The target is the FdxN element excision controlling factor protein of Cyanobacteriota, or possibly one domain of it. Its binding site combines strand edges, loops and short helical stretches, with an acidic region beside a group of aromatic and aliphatic side chains.

Target sequence: MDKLNLYRELIQKLLTARAKLRSKSDPVESQTIFDTTKDHYQLVHVGWKDSSTRIYGCVLHIDIKDGKIWVQHDGTEDAIADQLVSEGVPKQDIVIAYHAPHVRQYTEFAVG

Starting design, a 72-residue minibinder: SNFDNLSKEDKKLGREIAKDFKKDLKKKGKKKAKEMPEEEAKKKLFKFQEKTPKFRQAPDQTVLYAFYLLKQ

The predicted pose of the binder on its target:
């Protein structure tokens, strides 16, 4: 399996696993939204926590772009970039995309 | 860097980042941010941001304001 297909499989695995962490009794749904053709991967929470509390938001948004993993949004407790590294992704194949390009030089990850 | 355009709330968040980062450096036995090269200090600050969920999504200019305060 080539590198990009390995990254596609890993990202889908990680987001699916995080979606399953929610209890079946939790009224708020965790939805994975995968476009494997354009390489856009999201985890979204959506629903009603109770009778008057609306939940809707992106939890994770990851793209594959220019041969690298671009973390567009990470609202999780444990940073997804660290989890990607622990799974064997080289730090230089990860871009913390919610930082401006000139700020990315101050991360442990790639600029682009 | 001109920080006059930051809101009161963003400046407050920047002060919180600077305060907690100072504590983190002291807890780890590291030099103060103003006592290390600027590039090293910025790298440590952004690493601290990434590992700290409440600050992870802070705007870049807010984190840079925290850095400015640390170098005072």
């Amino acid at each position: 399996m080539d590198k990009l297909n390995l990254y596609r499989e890993l990202i889908q695995k990680l987001l699916t696993a995080r979606a399953k962490l929610r209890s079946k009794s939790d009224p708020v749904e965790s939805q994975t939204i995968f476009d494997t053709t354009k390489d856009h991967y999201q985890l979204v929470h959506v629903g009603w926590k109770d009778s008057s509390t609306r939940i809707y938001g992106c939890v994770l948004h990851i793209d594959i772009k220019d041969g690298k993993i671009w973390v567009q949004h990470d609202g999780t407790e444990d940073a997804i970039a660290d989890q990607l590294v622990s799974e064997g992704v080289p730090k230089q194949d990860i871009v913390i995309a919610y930082h401006a390009p000139h700020v990315r030089q101050y991360t442990e990850f790639a600029v682009g | 860097s001109n920080f006059d355009n930051l809101s009161k709330e963003d400046k407050k968040l920047g002060r919180e980042i600077a305060k907690d980062f100072k504590k983190d450096l002291k807890k780890k036995g590291k030099k103060k941010a103003k006592e290390m090269p600027e590039e090293e200090a910025k790298k440590k600050l952004f690493k601290f941001q990434e590992k700290t969920p409440k600050f992870r999504q802070a705007p870049d200019q807010t984190v840079l304001y925290a850095f400015y305060l640390l170098k005072q």

Every structure and outcome here is a computed view of the interface, with nothing measured in a lab. Each mutant is compared with the parent, the best design so far. All mutations are in the binder, and residues numbered above 72 belong to the target.

Binder K42, in helix 2, rests against target Y106. Loop residue R56 lies against target D74, A79 and Y98 and hydrogen-bonds to the T76 backbone. Does K42→L/R56→K tend to improve or spoil binding?

Prediction: It seems to do neither. L42 keeps the Y106 contact, which binder E39 joins. K56 leaves A79 and Y98 but forms a salt bridge with D74 and hydrogen bonds to the T76 and D78 backbones, perhaps compensating. The parent stays.

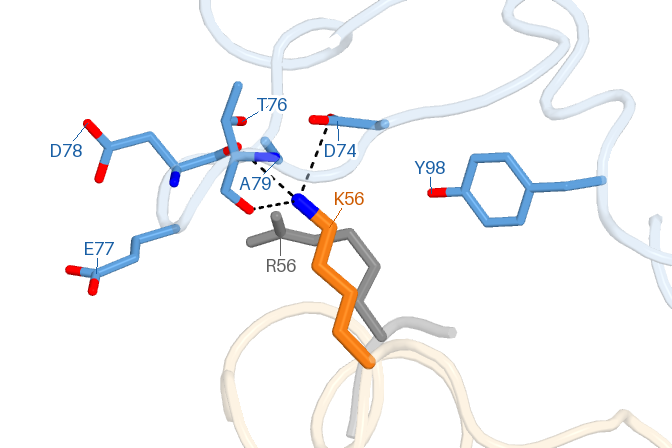
R56→K near target D74, A79 and Y98, with the old side chain gray, the new one orange and target residues blue. These views use one predicted model apiece and draw its polar contacts as dashes; some don't hold up in repeat predictions, and the text doesn't count them.

Is K42→F alone, replacing the lysine against target Y106, a gain, a loss or neutral for binding?

Prediction: A loss. F42 still meets Y106, and binder E39 does too, so the contacts do not explain it. A rigid ring may fit less well than a flexible chain.

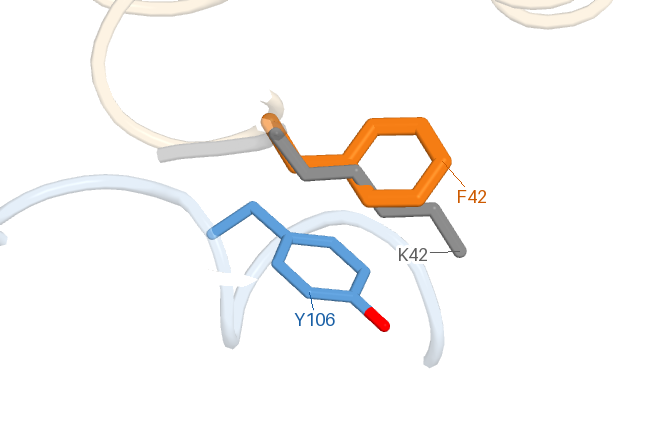
K42→F beside target Y106.

In helix 2, binder F46 sits against target H99, V103 and Y106, while E50 touches Y98 and hydrogen-bonds to Y98 and H99. L64, in helix 3, has no lasting contact. Does F46→Y/E50→R/L64→F favor binding or disfavor it?

Prediction: It favors it, and this becomes the parent. Y46 keeps the same neighbors, R50 reaches A79 and F109 and pairs with D82, and F64 meets V103. Binder E39 gains Y106, while K47 loses its salt bridge to target E108. Better charge matching and added hydrophobic contact may both contribute.

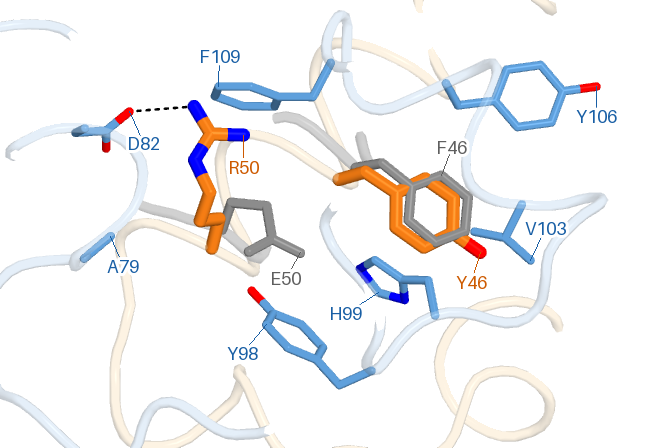
E50→R and F46→Y among target D82, H99, V103, Y106 and F109.

Binder R56 now bridges to target D74 and hydrogen-bonds to the D74 and T76 backbones. D60, in helix 3, hydrogen-bonds to H99 and the A100 backbone and touches V103. Does R56→H/D60→Q leave binding better or worse?

Prediction: Far worse, with no reliable placement of the binder. Histidine lacks arginine's reach and dependable charge, and glutamine may disturb the aspartate's hydrogen bonds. Either could be responsible.

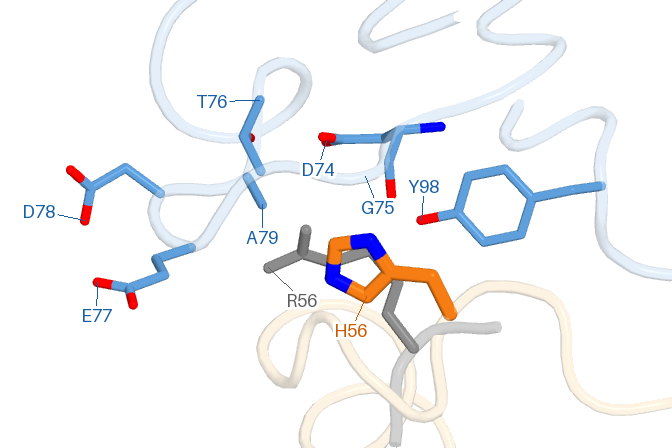
R56→H beside the target's D74 to A79 stretch and Y98.

Binder Y46 covers target H99, V103 and Y106, and R56 pairs with D74. Does Y46→T/R56→E weaken the interaction?

Prediction: Yes, greatly, and the binding arrangement becomes uncertain. The mutant removes a large ring and puts a negative charge beside an acidic loop, both plausible causes.

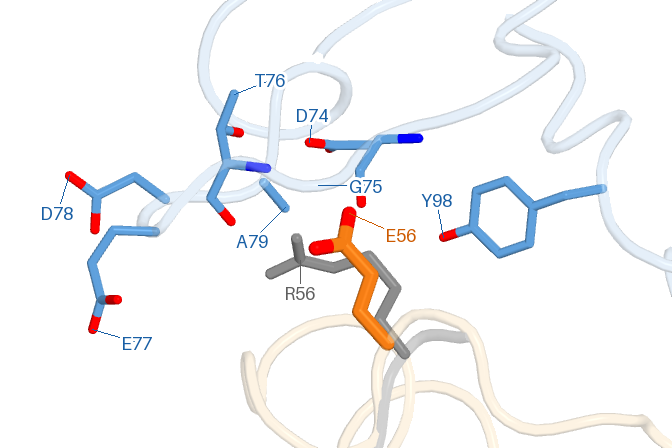
R56→E, overlaid on the parent's pose, near target D74, E77 and D78.

Binder E35 lies in a loop without steady target contact, and Y46 touches target H99, V103 and Y106. Is E35→D/Y46→F worth synthesizing for tighter binding?

Prediction: Yes, probably, and it becomes the parent. D35 stays clear of the target and F46 keeps the same partners. Binder F64 gains contact with Y106 as E39 loses it. The patch may prefer a ring without a hydroxyl, though neither mutation is tested alone.

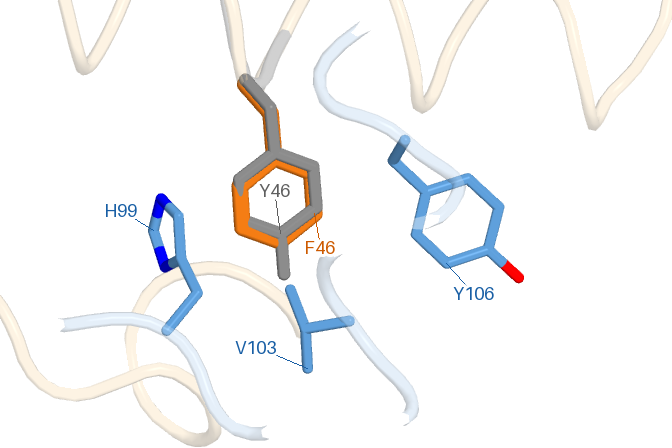
Y46→F against target H99, V103 and Y106.

Binder R50 pairs with target D82 and leans on F109, while loop residue P53 touches E77. Does R50→A/P53→E tend to improve or spoil binding?

Prediction: It spoils it badly. A50 only grazes A79, and E53 lies along G75, T76 and E77. Losing the salt bridge while adding an acid beside E77 probably outweighs that wider loop contact.

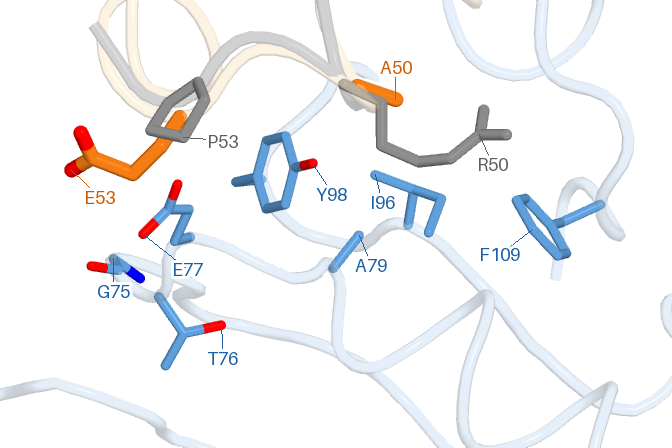
R50→A and P53→E near target G75, T76, E77, A79 and F109.

Is R50→E, restoring the starting glutamate in place of the arginine that meets target D82 and F109, a gain, a loss or neutral?

Prediction: A loss. E50 hydrogen-bonds to H99 and binder K47 touches E108, but position 50 no longer engages D82 or F109. This single change suggests that arginine contributed to the earlier triple mutant's gain.

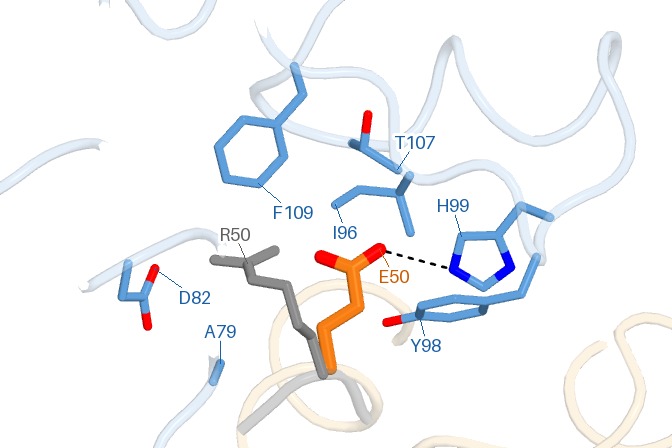
R50→E near target D82, H99 and F109.

Binder K51, in helix 2, forms a salt bridge with target D82. Does K51→R favor binding or disfavor it?

Prediction: Neither, it seems, so lysine stays. R51 makes the same bridge, suggesting that either positive side chain serves.

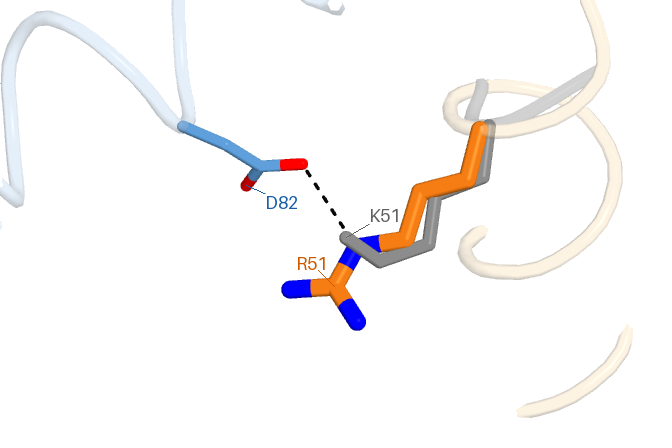
K51→R beside target D82.

Binder K42 and K43 both lie against target Y106. Does K42→S/K43→L leave binding better or worse?

Prediction: Far worse, and no dependable complex emerges. Serine may be too short to cover the ring, and branched leucine may fit poorly. Both also remove positive charge, so the cause is unresolved.

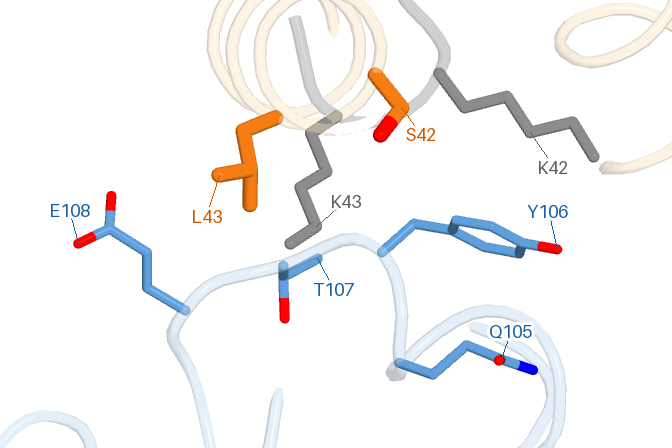
K42→S and K43→L near target Q105, Y106, T107 and E108.

Binder E39, in helix 2, only brushes target Y106. Does E39→S weaken the interaction?

Prediction: No, it is essentially unaffected, and the parent stays. S39 remains marginal, which probably explains the tolerance. Elsewhere, binder R50 gains a salt bridge to E108 and F64 leaves Y106.

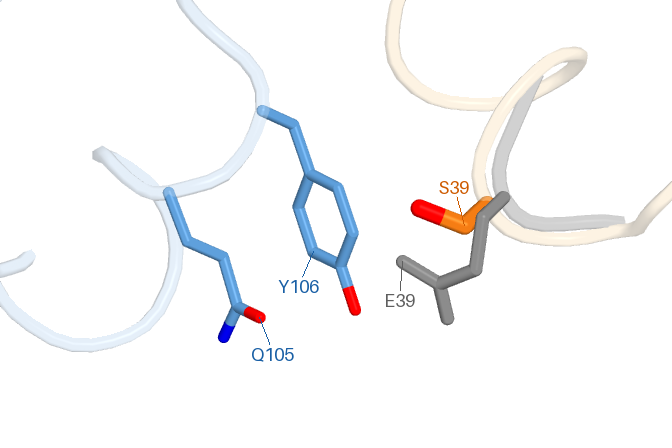
E39→S near target Q105 and Y106.

Binder K42 touches target Y106, K51 pairs with D82, and R56 pairs with D74. Is K42→E/K51→Q/R56→K worth synthesizing for tighter binding?

Prediction: No, it probably binds far worse, and its placement is unreliable. K56 was tolerated alongside L42 in an earlier parent, which casts suspicion on the positive charge lost at 42 and 51 without proving it.

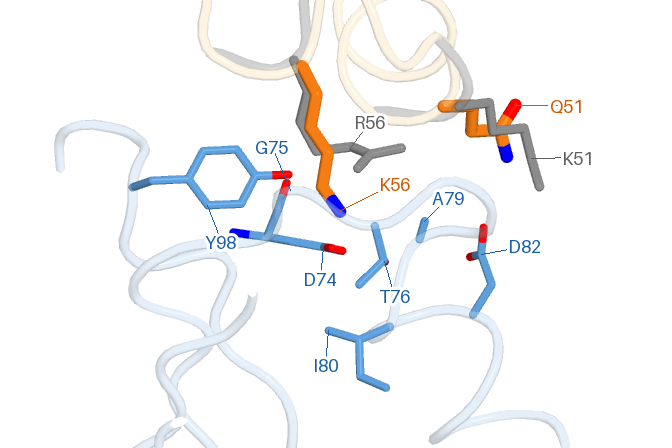
R56→K and K51→Q, overlaid on the parent's pose, near target D74, Y98 and D82.

Binder loop residue Q57 touches target H73 and hydrogen-bonds to the D74 backbone. Does Q57→M tend to improve or spoil binding?

Prediction: It tends to improve it, and this becomes the parent. M57 gives up the hydrogen bond but nestles against H73, D74 and Y98, while binder R56 adds a hydrogen bond to the E77 backbone. A flexible nonpolar chain seems to suit the surface formed by those rings.

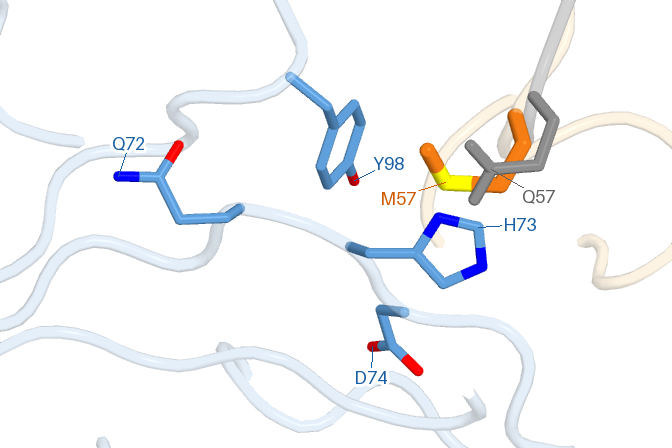
Q57→M among target Q72, H73, D74 and Y98.

Binder F46 occupies the patch of target H99, V103 and Y106. Is F46→W a gain, a loss or neutral?

Prediction: A loss. W46 touches the same residues, so the contacts alone give no explanation. The larger ring may crowd a space better sized for phenylalanine.

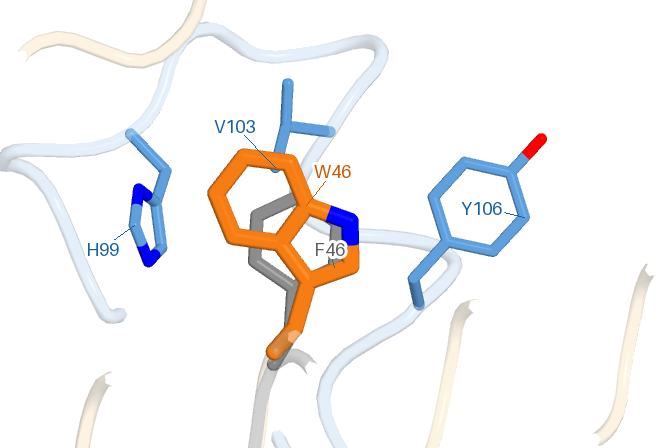
F46→W against target H99, V103 and Y106.

Binder M57 rests on target H73, D74 and Y98. Does M57→E favor binding or disfavor it?

Prediction: It disfavors it. E57 touches H73 and Y98 and hydrogen-bonds to H73 and the D74 backbone. Those bonds apparently do not repay the cost of placing an acid near D74.

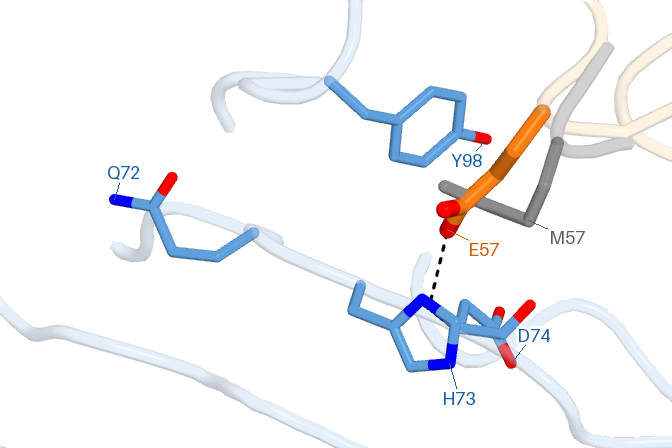
M57→E among target Q72, H73, D74 and Y98.

Binder R56 pairs with target D74, hydrogen-bonds to the D74, T76 and E77 backbones, and touches A79 and Y98. F64 meets V103. Does R56→M/F64→Y leave binding better or worse?

Prediction: Far worse. M56 retains only close contact with D74 and A79, while Y64 keeps V103 and adds contact and a hydrogen bond with H102. The lost polar network at 56 is the likelier cause, though it is not isolated.

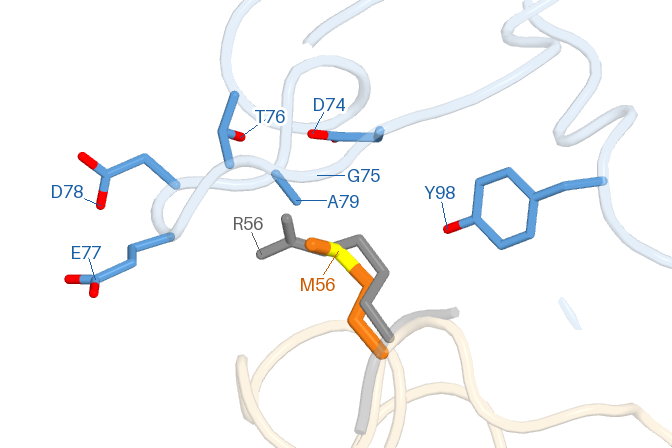
R56→M beside target D74, T76, E77, A79 and Y98.

Binder K51 bridges to target D82, P53 touches E77, and R56 grips the loop following D74. Does K51→E/P53→L/R56→A weaken the interaction?

Prediction: Yes, severely, leaving no trustworthy binding arrangement. The mutant removes both of these salt-bridge partners, sets an acid opposite D82 and may loosen the binder's loop by removing proline.

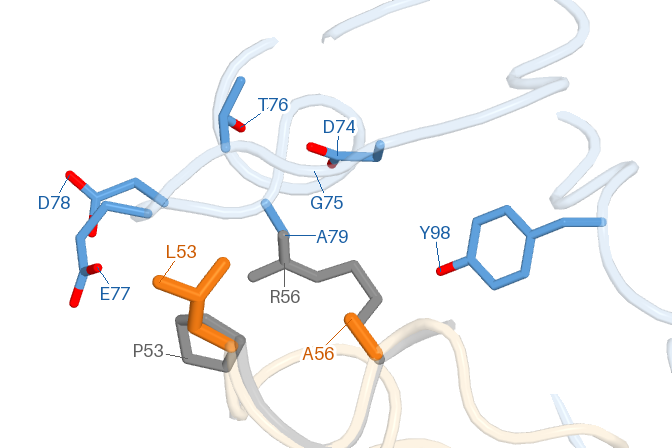
R56→A and P53→L, overlaid on the parent's pose, near target D74, E77 and Y98.

Binder E39 makes only glancing contact with target Q105 and Y106. Is E39→A worth synthesizing for tighter binding?

Prediction: Probably not, as binding looks unchanged. A39 just skims Y106. Like serine before it, alanine suggests that this position contributes little, and glutamate stays.

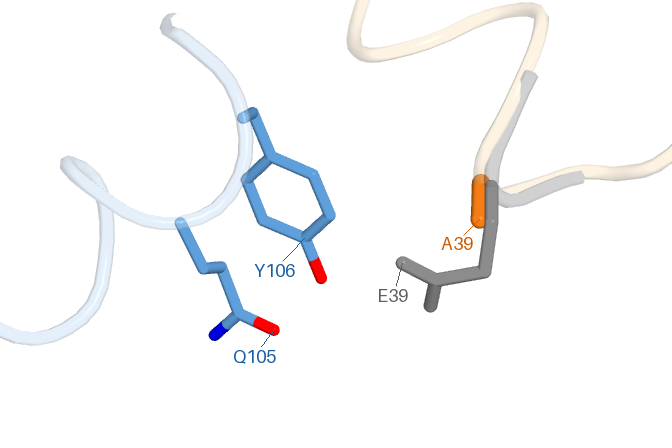
E39→A near target Q105 and Y106.

The best design overall is the Q57→M mutant, which carries E35→D/E50→R/Q57→M/L64→F relative to the start. It is predicted to bind far better than the starting design, and its interface is modelled with confidence.

Final sequence: SNFDNLSKEDKKLGREIAKDFKKDLKKKGKKKAKDMPEEEAKKKLFKFQRKTPKFRMAPDQTVFYAFYLLKQ

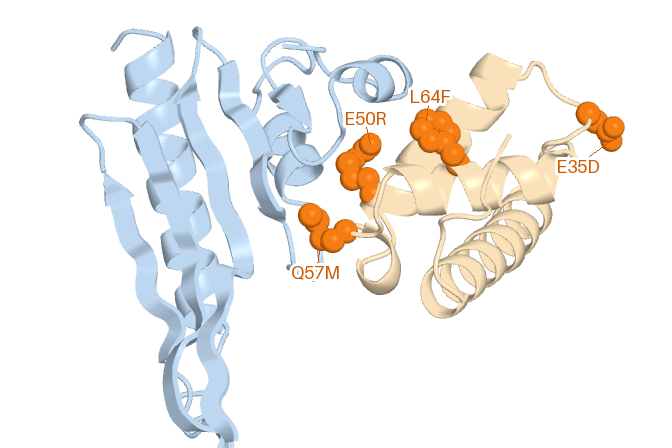
The whole final complex, with the target pale blue, the binder pale orange and side chains that differ from the start as orange spheres.

What does this target want from a binder? The predictions favor positive charge facing its acids: arginine at binder position 50 for target D82 and E108, lysine or arginine at 51 for D82, and arginine at 56 for D74 and the adjoining loop backbone. Lysine at 56 is tolerated in one combination, but every mutant with a noncationic residue there fares far worse, always alongside other mutations.

They also favor well-sized nonpolar side chains: phenylalanine at binder position 46 against target H99, V103 and Y106, and methionine at 57 against H73 and Y98. The best design has binder F64 on V103, K42 and K43 along Y106, P53 beside E77, and D60 bonded to H99 and the A100 backbone, although their individual contributions are less certain. Position 39 appears permissive.

The predictions argue against glutamate at 50 or 57, phenylalanine at 42 and tryptophan at 46, and against combinations that strip positive charge from the face meeting the target's acidic region.